The target is a putative gamma-glutamylcyclotransferase from Chlorellaceae, a family of green algae. Its binding site combines helices and loops, with hydrophobic side chains alongside charged and polar ones. The binder is a 115-residue nanobody. All structures and binding effects here are computed predictions, not laboratory measurements.

Target sequence: MVVLPSRSGIDLGSERLRHRFTIGWALMTDIFVYGTLQYPEVLRALIGRVPDLTPATLTGYRRYCVSQQVFPAIIPGEADDSVKGYTLYGLNAHEVKVMDEFESEEYVKTAGAVLNAETGRPESVLYYVWHPSLESQLERRSWSPEAFREQHLQAYTKMCIEFAAELRSRAQW

Starting nanobody: EVQLVESGGGLVQTGDSLRLSCAASGSILGFFAMAWFRQAPGKQRELVARVFLSSLISYADFAKVRFTISRDTAKQTVYLQMSSLRPEDTAVYYCAVAGIDGRYWGQGTQVTVSS

Here is the predicted structure of the unmutated complex.
């Protein structure tokens, strides 16, 4: 049952003007994540919950290490290149704003499609692509999710907790 | 090896301005923030201002109006612009850089504000 009352677009038979003014609240967004945002500890630290998620593959991109960082980035690659990750479902506008603030100006939020690994079907999503002007900061080696989880996840999560706490201390939080 | 070099301190008069600089060299694994702290004689070190890699900035209450933190990402440098200095701002000012494995400190630069 699709009972989310938040769909202003479910305004069939409703006054059009009042529903238009609430559109921002009703928007839900699916985001493909391929790096540190795929870990439950990080998601809990940043947005306070773990969204529903499913394994997915983004084609036409390659994932690289970022110099002197423990997180990765993707840039366009060859057509048969791909990046494994997860689609996070049903993010609200506030949660997207937190993720945008966390990714900052180094990433460009991009629209595209991923293959859902469980259904085999394409799904429309947003994802974060490394800014083209910053390609010189990428190392030509693949980023390892396993190595990150084993060596850095705990310390990285602590940093995410600090970031989220600072963000919450702002008046408009 | 990580090195932080502060500069720009000195002796000034009440009401003057100073700009502190801190240049970082070497590799800092998982760098995520740069900050200024200060330590006055007989007091504990206290945060003045912090800028996260994401550009999120925070200030201590005493610094919020008179001080401005900024950074130059191309040069791995953080600045503290201090205006309307008062004798109570007299302290050693320390640059700090946070990576996921810990915090790194410079040697400090003395700021002395005379009456």
């Amino acid at each position: 049952m699709v009972v989310l009352p938040s769909r202003s677009g479910i305004d069939l038979g409703s006054e059009r003007l009042r529903h238009r003014f609430t559109i921002g609240w009703a928007l839900m967004t699916d985001i493909f994540v391929y790096g540190t945002l795929q870990y439950p500890e990080v998601l809990r630290a940043l947005i306070g919950r773990v969204p529903d998620l499913t394994p997915a593959t983004l084609t036409g991109y390659r994932r690289y290490c970022v110099s002197q960082q423990v997180f990765p980035a993707i840039i366009p690659g060859e057509a048969d290149d791909s990046v494994k990750g997860y689609t996070l479902y049903g993010l609200n506008a506030h949660e997207v704003k937190v993720m945008d603030e966390f990714e900052s100006e180094e990433y460009v939020k991009t629209a595209g499609a991923v293959l859902n690994a469980e259904t085999g079907r394409p799904e429309s999503v947003l994802y974060y692509v490394w800014h083209p002007s910053l390609e010189s900061q990428l190392e030509r080696r693949s980023w390892s999710p396993e190595a990150f989880r084993e060596q850095h996840l705990q310390a990285y999560t602590k940093m995410c907790i600090e970031f989220a706490a600072e963000l919450r201390s702002r008046a408009q939080w | 090896e990580v090195q932080l070099v502060e500069s720009g301190g000195g002796l000034v008069q009440t009401g003057d301005s100073l700009r502190l600089s801190c240049a970082a060299s070497g590799s800092i694994l998982g760098f995520f923030a740069m900050a200024w702290f200060r330590q006055a004689p007989g007091k504990q070190r206290e945060l003045v201002a912090r800028v996260f890699l994401s550009s999120l900035i925070s200030y201590a209450d005493f610094a919020k109006v008179r001080f401005t933190i900024s950074r130059d990402t191309a040069k791995q440098t953080v600045y503290l612009q201090m205006s309307s200095l008062r004798p109570e701002d007299t302290a050693v000012y320390y640059c700090a850089v946070a990576g996921i494995d810990g915090r790194y400190w410079g040697q400090g630069t003395q700021v002395t504000v005379s009456s």

Residues are numbered sequentially along each chain, without an antibody numbering scheme. At the start, the binder's CDR1 loop meets target Q68, Q69, V70 and M159. CDR2 meets target F71, S104, F163, E166, L167 and R170, while CDR3 meets target V70, H152, A155 and Y156. Every mutation is in the binder, and each candidate is made from and compared with the baseline, the best design so far.

## Candidate 1: L53R

Problem: Could L53R in CDR2 cost the binder some of its grip?

Solution: No, the predicted grip tightens greatly. Arginine keeps the leucine's packing against target F71 and adds a salt bridge to target E106. Its long hydrocarbon stem and positive tip probably suit this pairing of an aromatic ring and an acid. L53R enters the baseline.

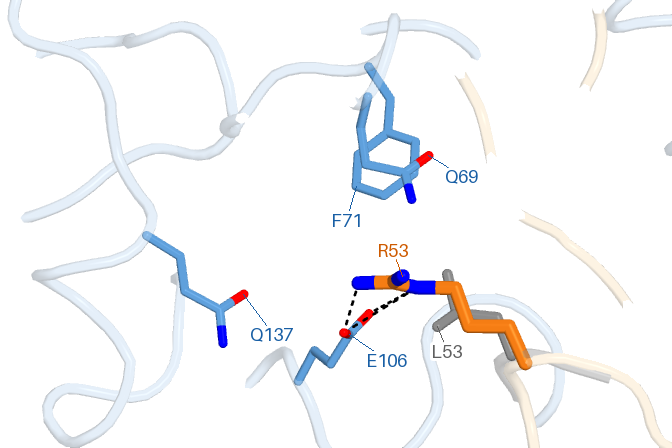
L53R, with the old side chain gray, the new one orange, and target Q69, F71, E106 and Q137 blue. Each close-up shows one of several predicted models, with close polar atoms joined by dashes; a bond that most other predictions lack is treated as absent in the text.

## Candidate 2: I57D

Problem: In brief, what is the expected effect of I57D in CDR2?

Solution: It is expected to have little effect. Aspartate retains the backbone hydrogen bond to target R170 and adds a salt bridge with it, while binder S54 loses its packing against target F163. That loss, or the cost of stripping water from the charges, may cancel the gain. The baseline keeps I57.

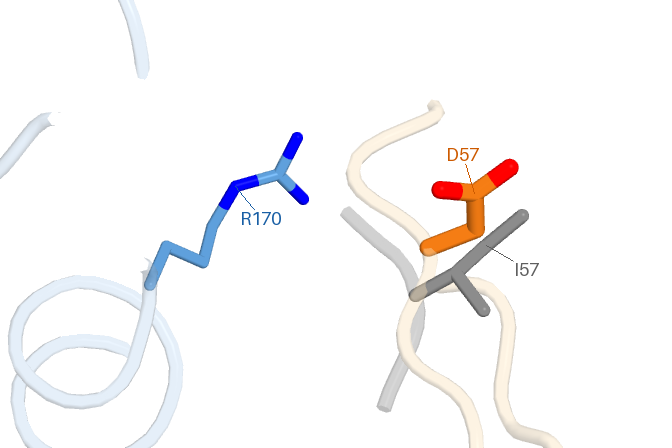
I57D beside target R170.

## Candidate 3: G30Y

Problem: Does G30Y in CDR1 make the nanobody a weaker binder?

Solution: Yes, it is predicted to be far weaker. G30 forms a backbone-to-backbone hydrogen bond with target Q68, whereas the tyrosine variant cannot be placed reliably on the target. Glycine may allow a loop shape or close approach that a side chain obstructs. G30 stays.

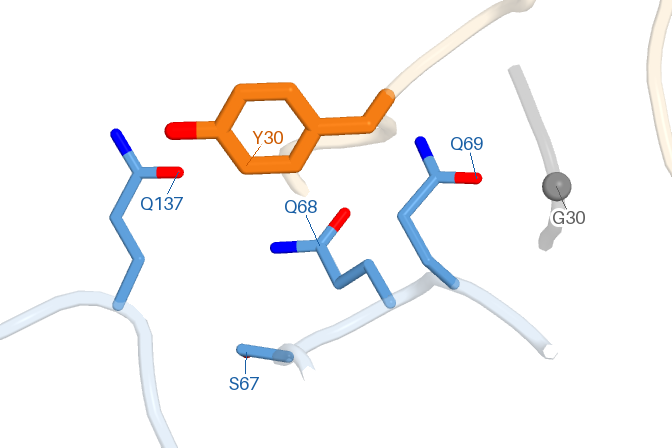
G30Y laid onto the earlier design's pose, near target S67, Q68, Q69 and Q137.

## Candidate 4: I100F

Problem: Would I100F in CDR3 make binding worse or better?

Solution: Much worse, by prediction. In the baseline, I100 rests against target V70 and H152, but with phenylalanine no dependable binding arrangement emerges. The rigid ring may be too bulky for the space that isoleucine fills. The mutation is dropped.

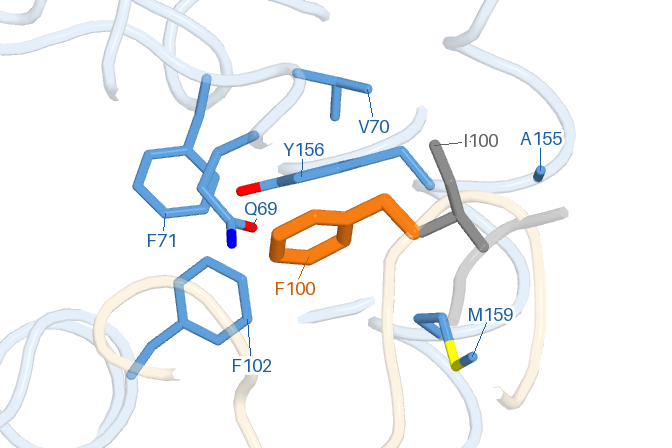
I100F among target residues including V70, A155, Y156 and M159.

## Candidate 5: R103Q

Problem: Does R103Q in CDR3 help or hurt?

Solution: Neither, as computed binding is about the same. R103 only grazes target E162, and glutamine makes no consistent contact. The positive charge at this peripheral position seems to contribute little. The baseline is unchanged.

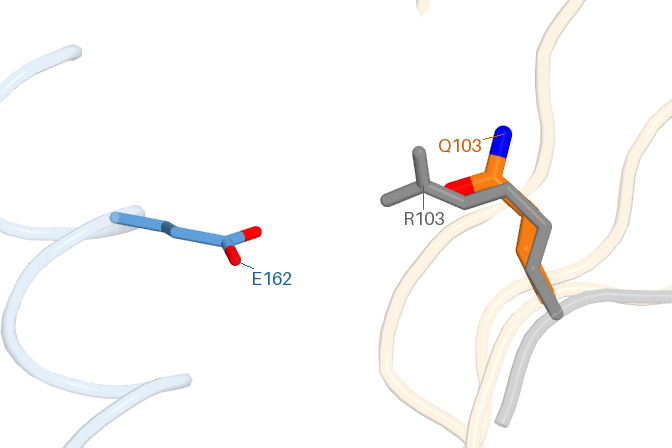
R103Q near target E162.

## Candidate 6: I28E and S54T

Problem: Could I28E in CDR1 with S54T in CDR2 loosen the binder's grip?

Solution: Yes, the modelled grip loosens sharply. I28 lightly brushes target Q68 and S54 lies against target F163, while the variant's placement is uncertain. Either the new charge at 28 or threonine's branch next to the backbone could be responsible, and the pair cannot tell us which. Neither is kept.

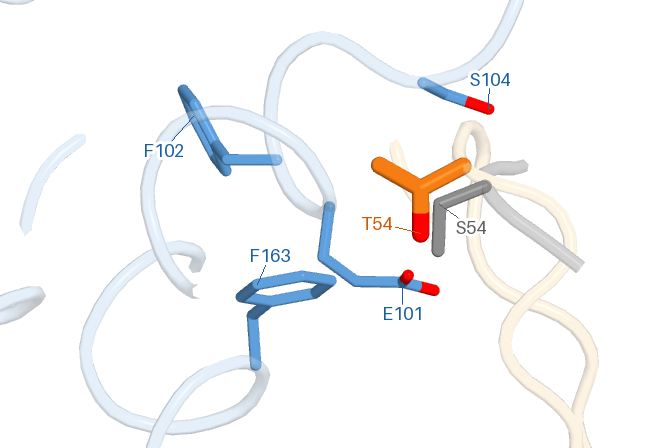
S54T with target E101, F102, S104 and F163.

## Candidate 7: R50H

Problem: What effect on binding is expected from R50H in CDR2?

Solution: Essentially none is expected. R50's salt bridge to target E162 gives way to a histidine hydrogen bond to target E166. Binder R53 trades its bridge to target E106 for a hydrogen bond to the backbone of target F102. Binder S27 and F52 gain packing, while S54 and S58 lose some. These shifts appear to balance, and R50 stays.

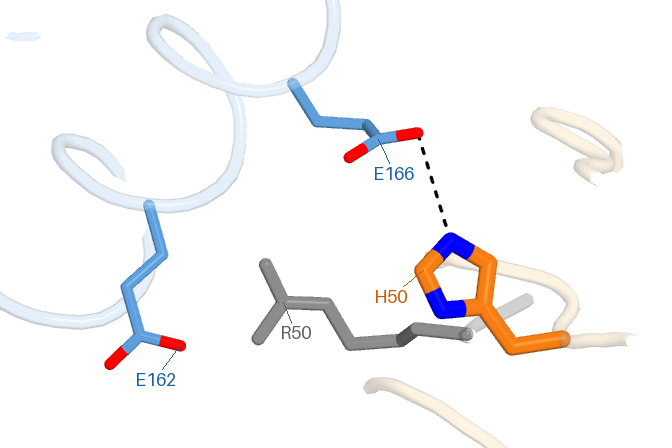
R50H beside target E162 and E166.

## Candidate 8: G30D and F32H

Problem: Do G30D and F32H, both in CDR1, weaken binding?

Solution: Yes, predicted binding is much weaker. The baseline has G30 hydrogen-bonded to the backbone of target Q68 and F32 against target M159, but the variant has no trustworthy pose. Losing glycine may again disturb the loop, and polar histidine may suit methionine less well, though their effects cannot be separated. Both are discarded.

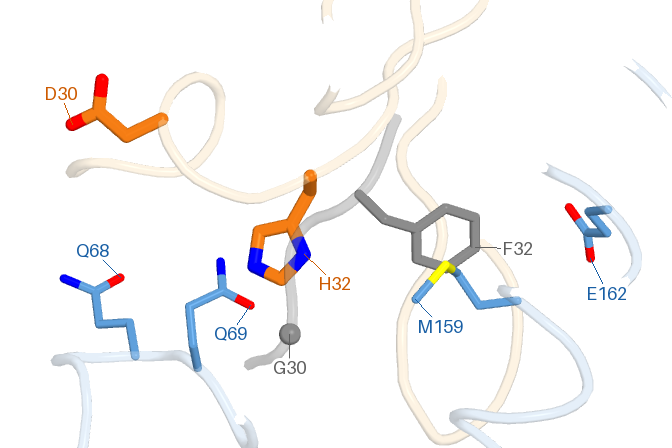
G30D and F32H laid onto the earlier design's pose, with target Q68, Q69, M159 and E162.

## Candidate 9: L29Y and L56Y

Problem: Hypothetically, would L29Y in CDR1 with L56Y in CDR2 make binding worse or better?

Solution: Worse, in the prediction. Y29 keeps the leucine's contact with target V70 and extends to Q68 and H152. Y56 still meets target F163, L167 and R170 and gains a hydrogen bond to R170, but stops packing against E166. Binder R50 also loses its salt bridge to target E162. The larger rings' new contacts apparently fail to repay these losses, so both leucines remain.

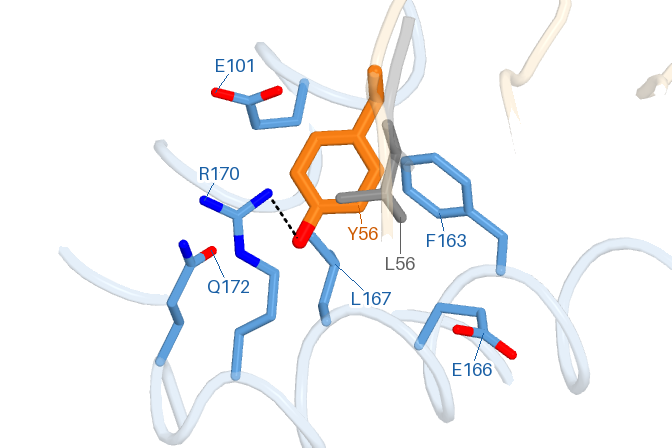
L56Y among target residues including F163, E166, L167 and R170.

## Candidate 10: F31I and F32L

Problem: Does pairing F31I with F32L in CDR1 help or hurt?

Solution: It hurts computed binding severely. F31 makes a backbone hydrogen bond to target Q69 and F32 contacts target M159, whereas the variant cannot be positioned with confidence. Both replacements are hydrophobic, which suggests that ring shape or size matters at one or both positions. The baseline stands.

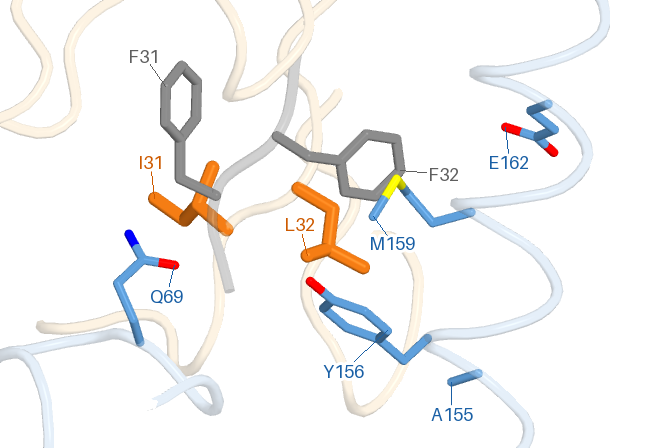
F31I and F32L with target Q69, A155, Y156, M159 and E162.

## Candidate 11: F52W

Problem: Could F52W in CDR2 cost the binder some of its hold?

Solution: No, the predicted hold tightens. Phenylalanine contacts target F163 and E166. Tryptophan keeps both, spreads onto target M159 and E162, and hydrogen-bonds to E166. Its broad ring and NH donor seem to suit this partly hydrophobic, partly acidic helix enough to outweigh the loss of binder R50's salt bridge to target E162. F52W joins L53R in the baseline.

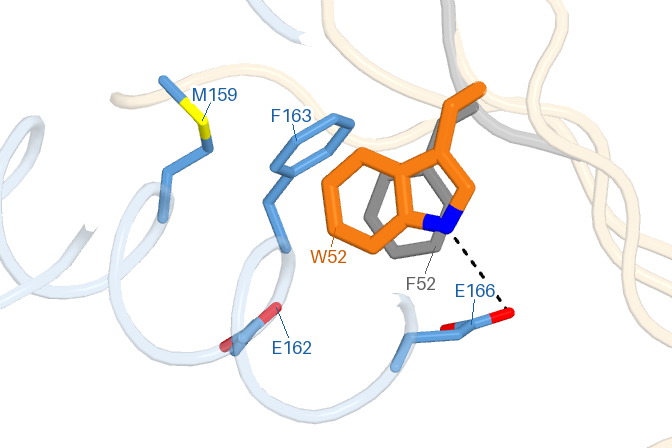
F52W with target M159, E162, F163 and E166.

## Candidate 12: L29D

Problem: In short, how is L29D in CDR1 expected to affect binding?

Solution: It is expected to diminish binding greatly. Leucine nestles against target V70, while aspartate loses that contact and only skims target Q68. A short, charged side chain is probably a poor partner for valine's nonpolar surface. L29 is retained.

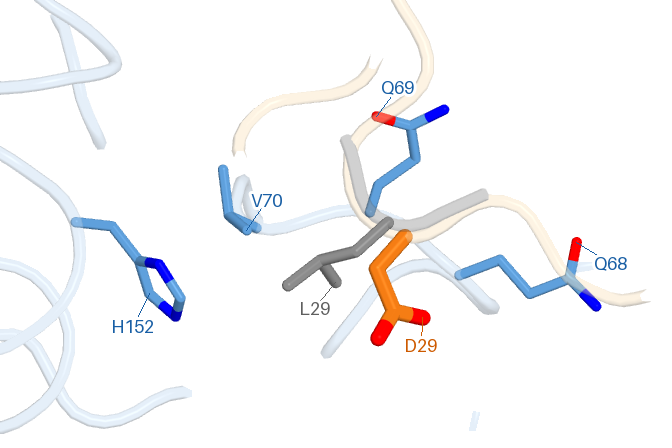
L29D near target Q68, Q69, V70 and H152.

## Candidate 13: I100A

Problem: Does I100A in CDR3 make this a weaker binder?

Solution: Yes, a far weaker one as modelled. In the current baseline, I100 sits against target A155 and Y156, whereas alanine scarcely reaches target V70, H152 and A155. Binder F32 gains contact with target Y156 and binder R50 regains its bridge to target E162, without making up the difference. Together with I100F, this suggests a space sized for a medium hydrophobic side chain. I100 stays.

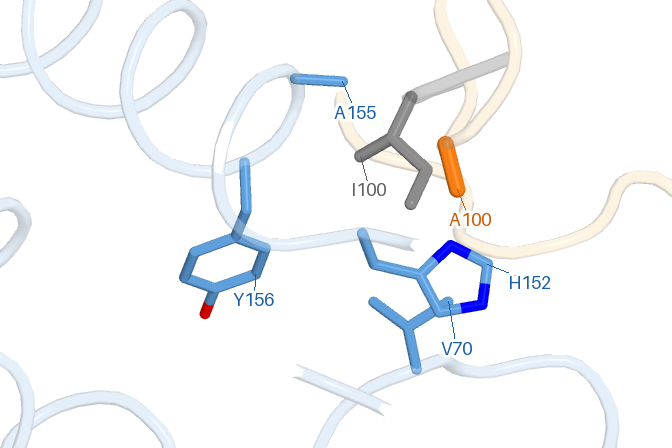
I100A with target V70, H152, A155 and Y156.

## Candidate 14: L29G and S54L

Problem: Would L29G in CDR1 with S54L in CDR2 leave binding worse or better?

Solution: Far worse, according to the prediction. L29 contacts target V70, and S54 touches target F163 while making a backbone hydrogen bond to target S104. The variant yields no reliable complex. Given L29D, removing the leucine at 29 is a plausible cause, although S54L may contribute. Neither is carried forward.

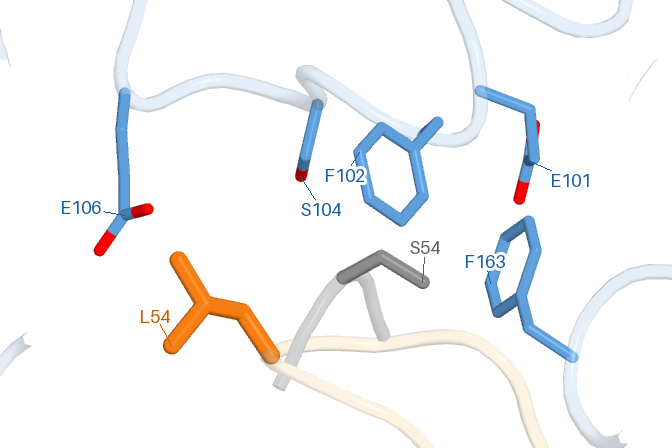
S54L laid onto the earlier design's pose, with target E101, F102, S104, E106 and F163.

## Candidate 15: L29F and W52R

Problem: Does L29F in CDR1 with W52R in CDR2 help or hurt?

Solution: It hurts predicted binding badly. L29 meets target V70 and W52 covers target M159, E162, F163 and E166, but the variant's binding mode is unresolved. Arginine could complement the acids yet lacks tryptophan's broad nonpolar face, and phenylalanine may crowd position 29. Either could explain the result, and both are set aside.

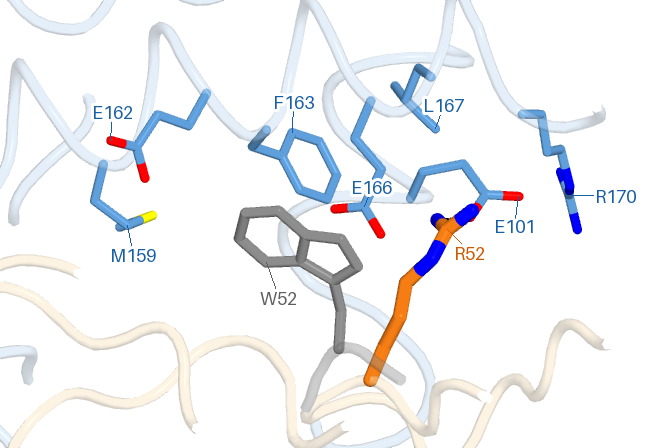
W52R among target residues including M159, E162, F163 and E166.

## Candidate 16: F32Y and S54M

Problem: Could F32Y in CDR1 with S54M in CDR2 loosen the grip?

Solution: No, the computed grip tightens. Y32 contacts target M159 just as phenylalanine does. M54 preserves serine's contact with target F163 and backbone hydrogen bond to target S104, and adds packing against target F102 and S104. The contacts point to flexible, unbranched methionine filling space beside the aromatic rings, but neither mutation is tested alone, so the credit belongs to the pair. Both enter the baseline.

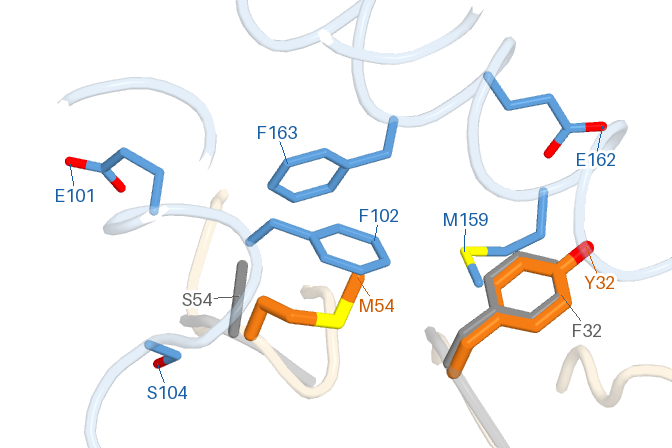
S54M and F32Y with target E101, F102, S104, M159, E162 and F163.

## Candidate 17: R50Y

Problem: Briefly, what is the expected effect of R50Y in CDR2?

Solution: It is expected to reduce binding substantially. R50 now packs against target E166 and forms a salt bridge with it, while tyrosine keeps the packing but offers a hydrogen bond instead. Binder W52 loses its hydrogen bond to E166, and binder M54 loses its packing with target F102 and backbone bond to target S104. New contacts from binder S27, F31 and Y32 to target Q68, Q69 and E162, respectively, do not compensate. Since histidine is tolerated in an earlier baseline, tyrosine's bulk may matter more than the lost charge. R50 remains.

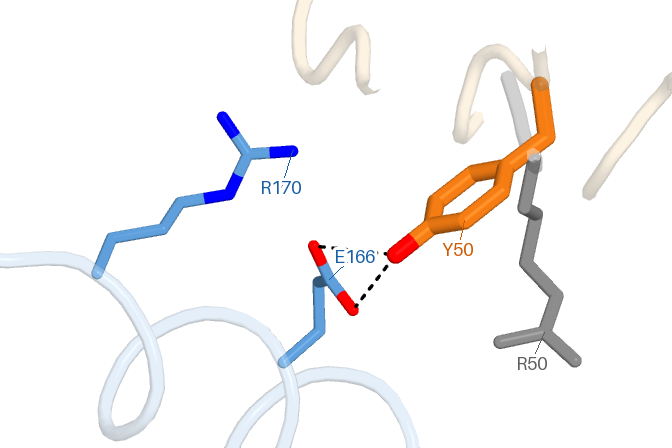
R50Y beside target E166 and R170.

## Candidate 18: I28H and S55L

Problem: Do I28H in CDR1 and S55L in CDR2 make the binder weaker?

Solution: Yes, predicted binding is weaker. Histidine, like isoleucine, only brushes target Q68. S55 makes glancing contact with target S104, while leucine lies against target E105. A nonpolar group beside that acid may be unfavorable, but the contacts do not clearly explain the decline. Neither mutation is kept.

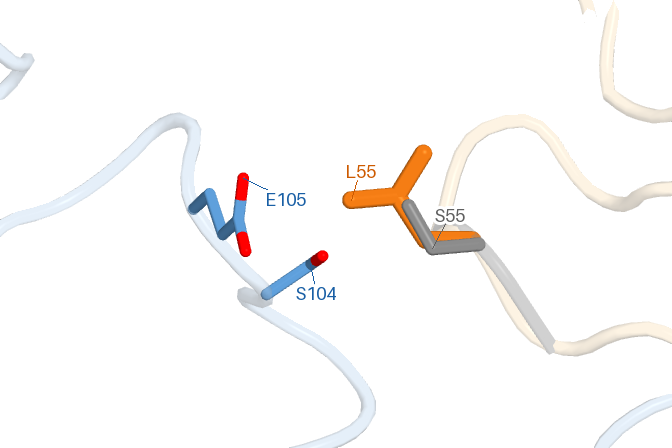
S55L near target S104 and E105.

## The resulting design

The best design is candidate 16, which carries F32Y, F52W, L53R and S54M. It is predicted to bind far better than the starting nanobody, and its interface is modelled with confidence.

Final nanobody: EVQLVESGGGLVQTGDSLRLSCAASGSILGFYAMAWFRQAPGKQRELVARVWRMSLISYADFAKVRFTISRDTAKQTVYLQMSSLRPEDTAVYYCAVAGIDGRYWGQGTQVTVSS

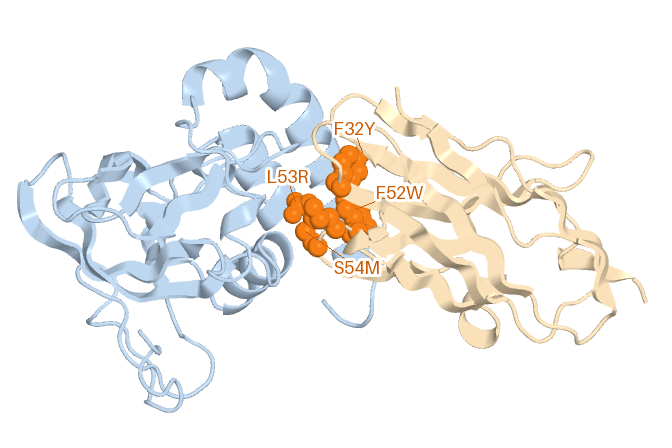
The whole final complex, with the target pale blue, the binder pale orange, and side chains that differ from the start as orange spheres.

## What this target wants

In CDR2, the predictions favor side chains suited to a surface mixing aromatic and acidic residues. Arginine at 53 serves both target F71 and E106, and tryptophan at 52 covers the target helix from M159 to E166. Binder R50 and S58 also engage target E166, L56 lies against target F163 and L167, and I57 makes a backbone hydrogen bond to target R170. Methionine at 54, reaching target F102 and F163, is favored together with tyrosine at 32.

In the other loops, the predictions favor a close fit: leucine at 29 against target V70, glycine at 30 beside the backbone of target Q68, and isoleucine at 100 against target A155 and Y156. Aromatic rings at 31 and 32 also appear preferable, though that evidence comes from paired mutations.

The predictions argue against an acid at 29, replacing glycine at 30, tyrosine at 50, and a much larger or smaller side chain at 100. They also caution against valuing new contacts on their own, since an added salt bridge or ring contact may bring no predicted gain when neighboring interactions are lost.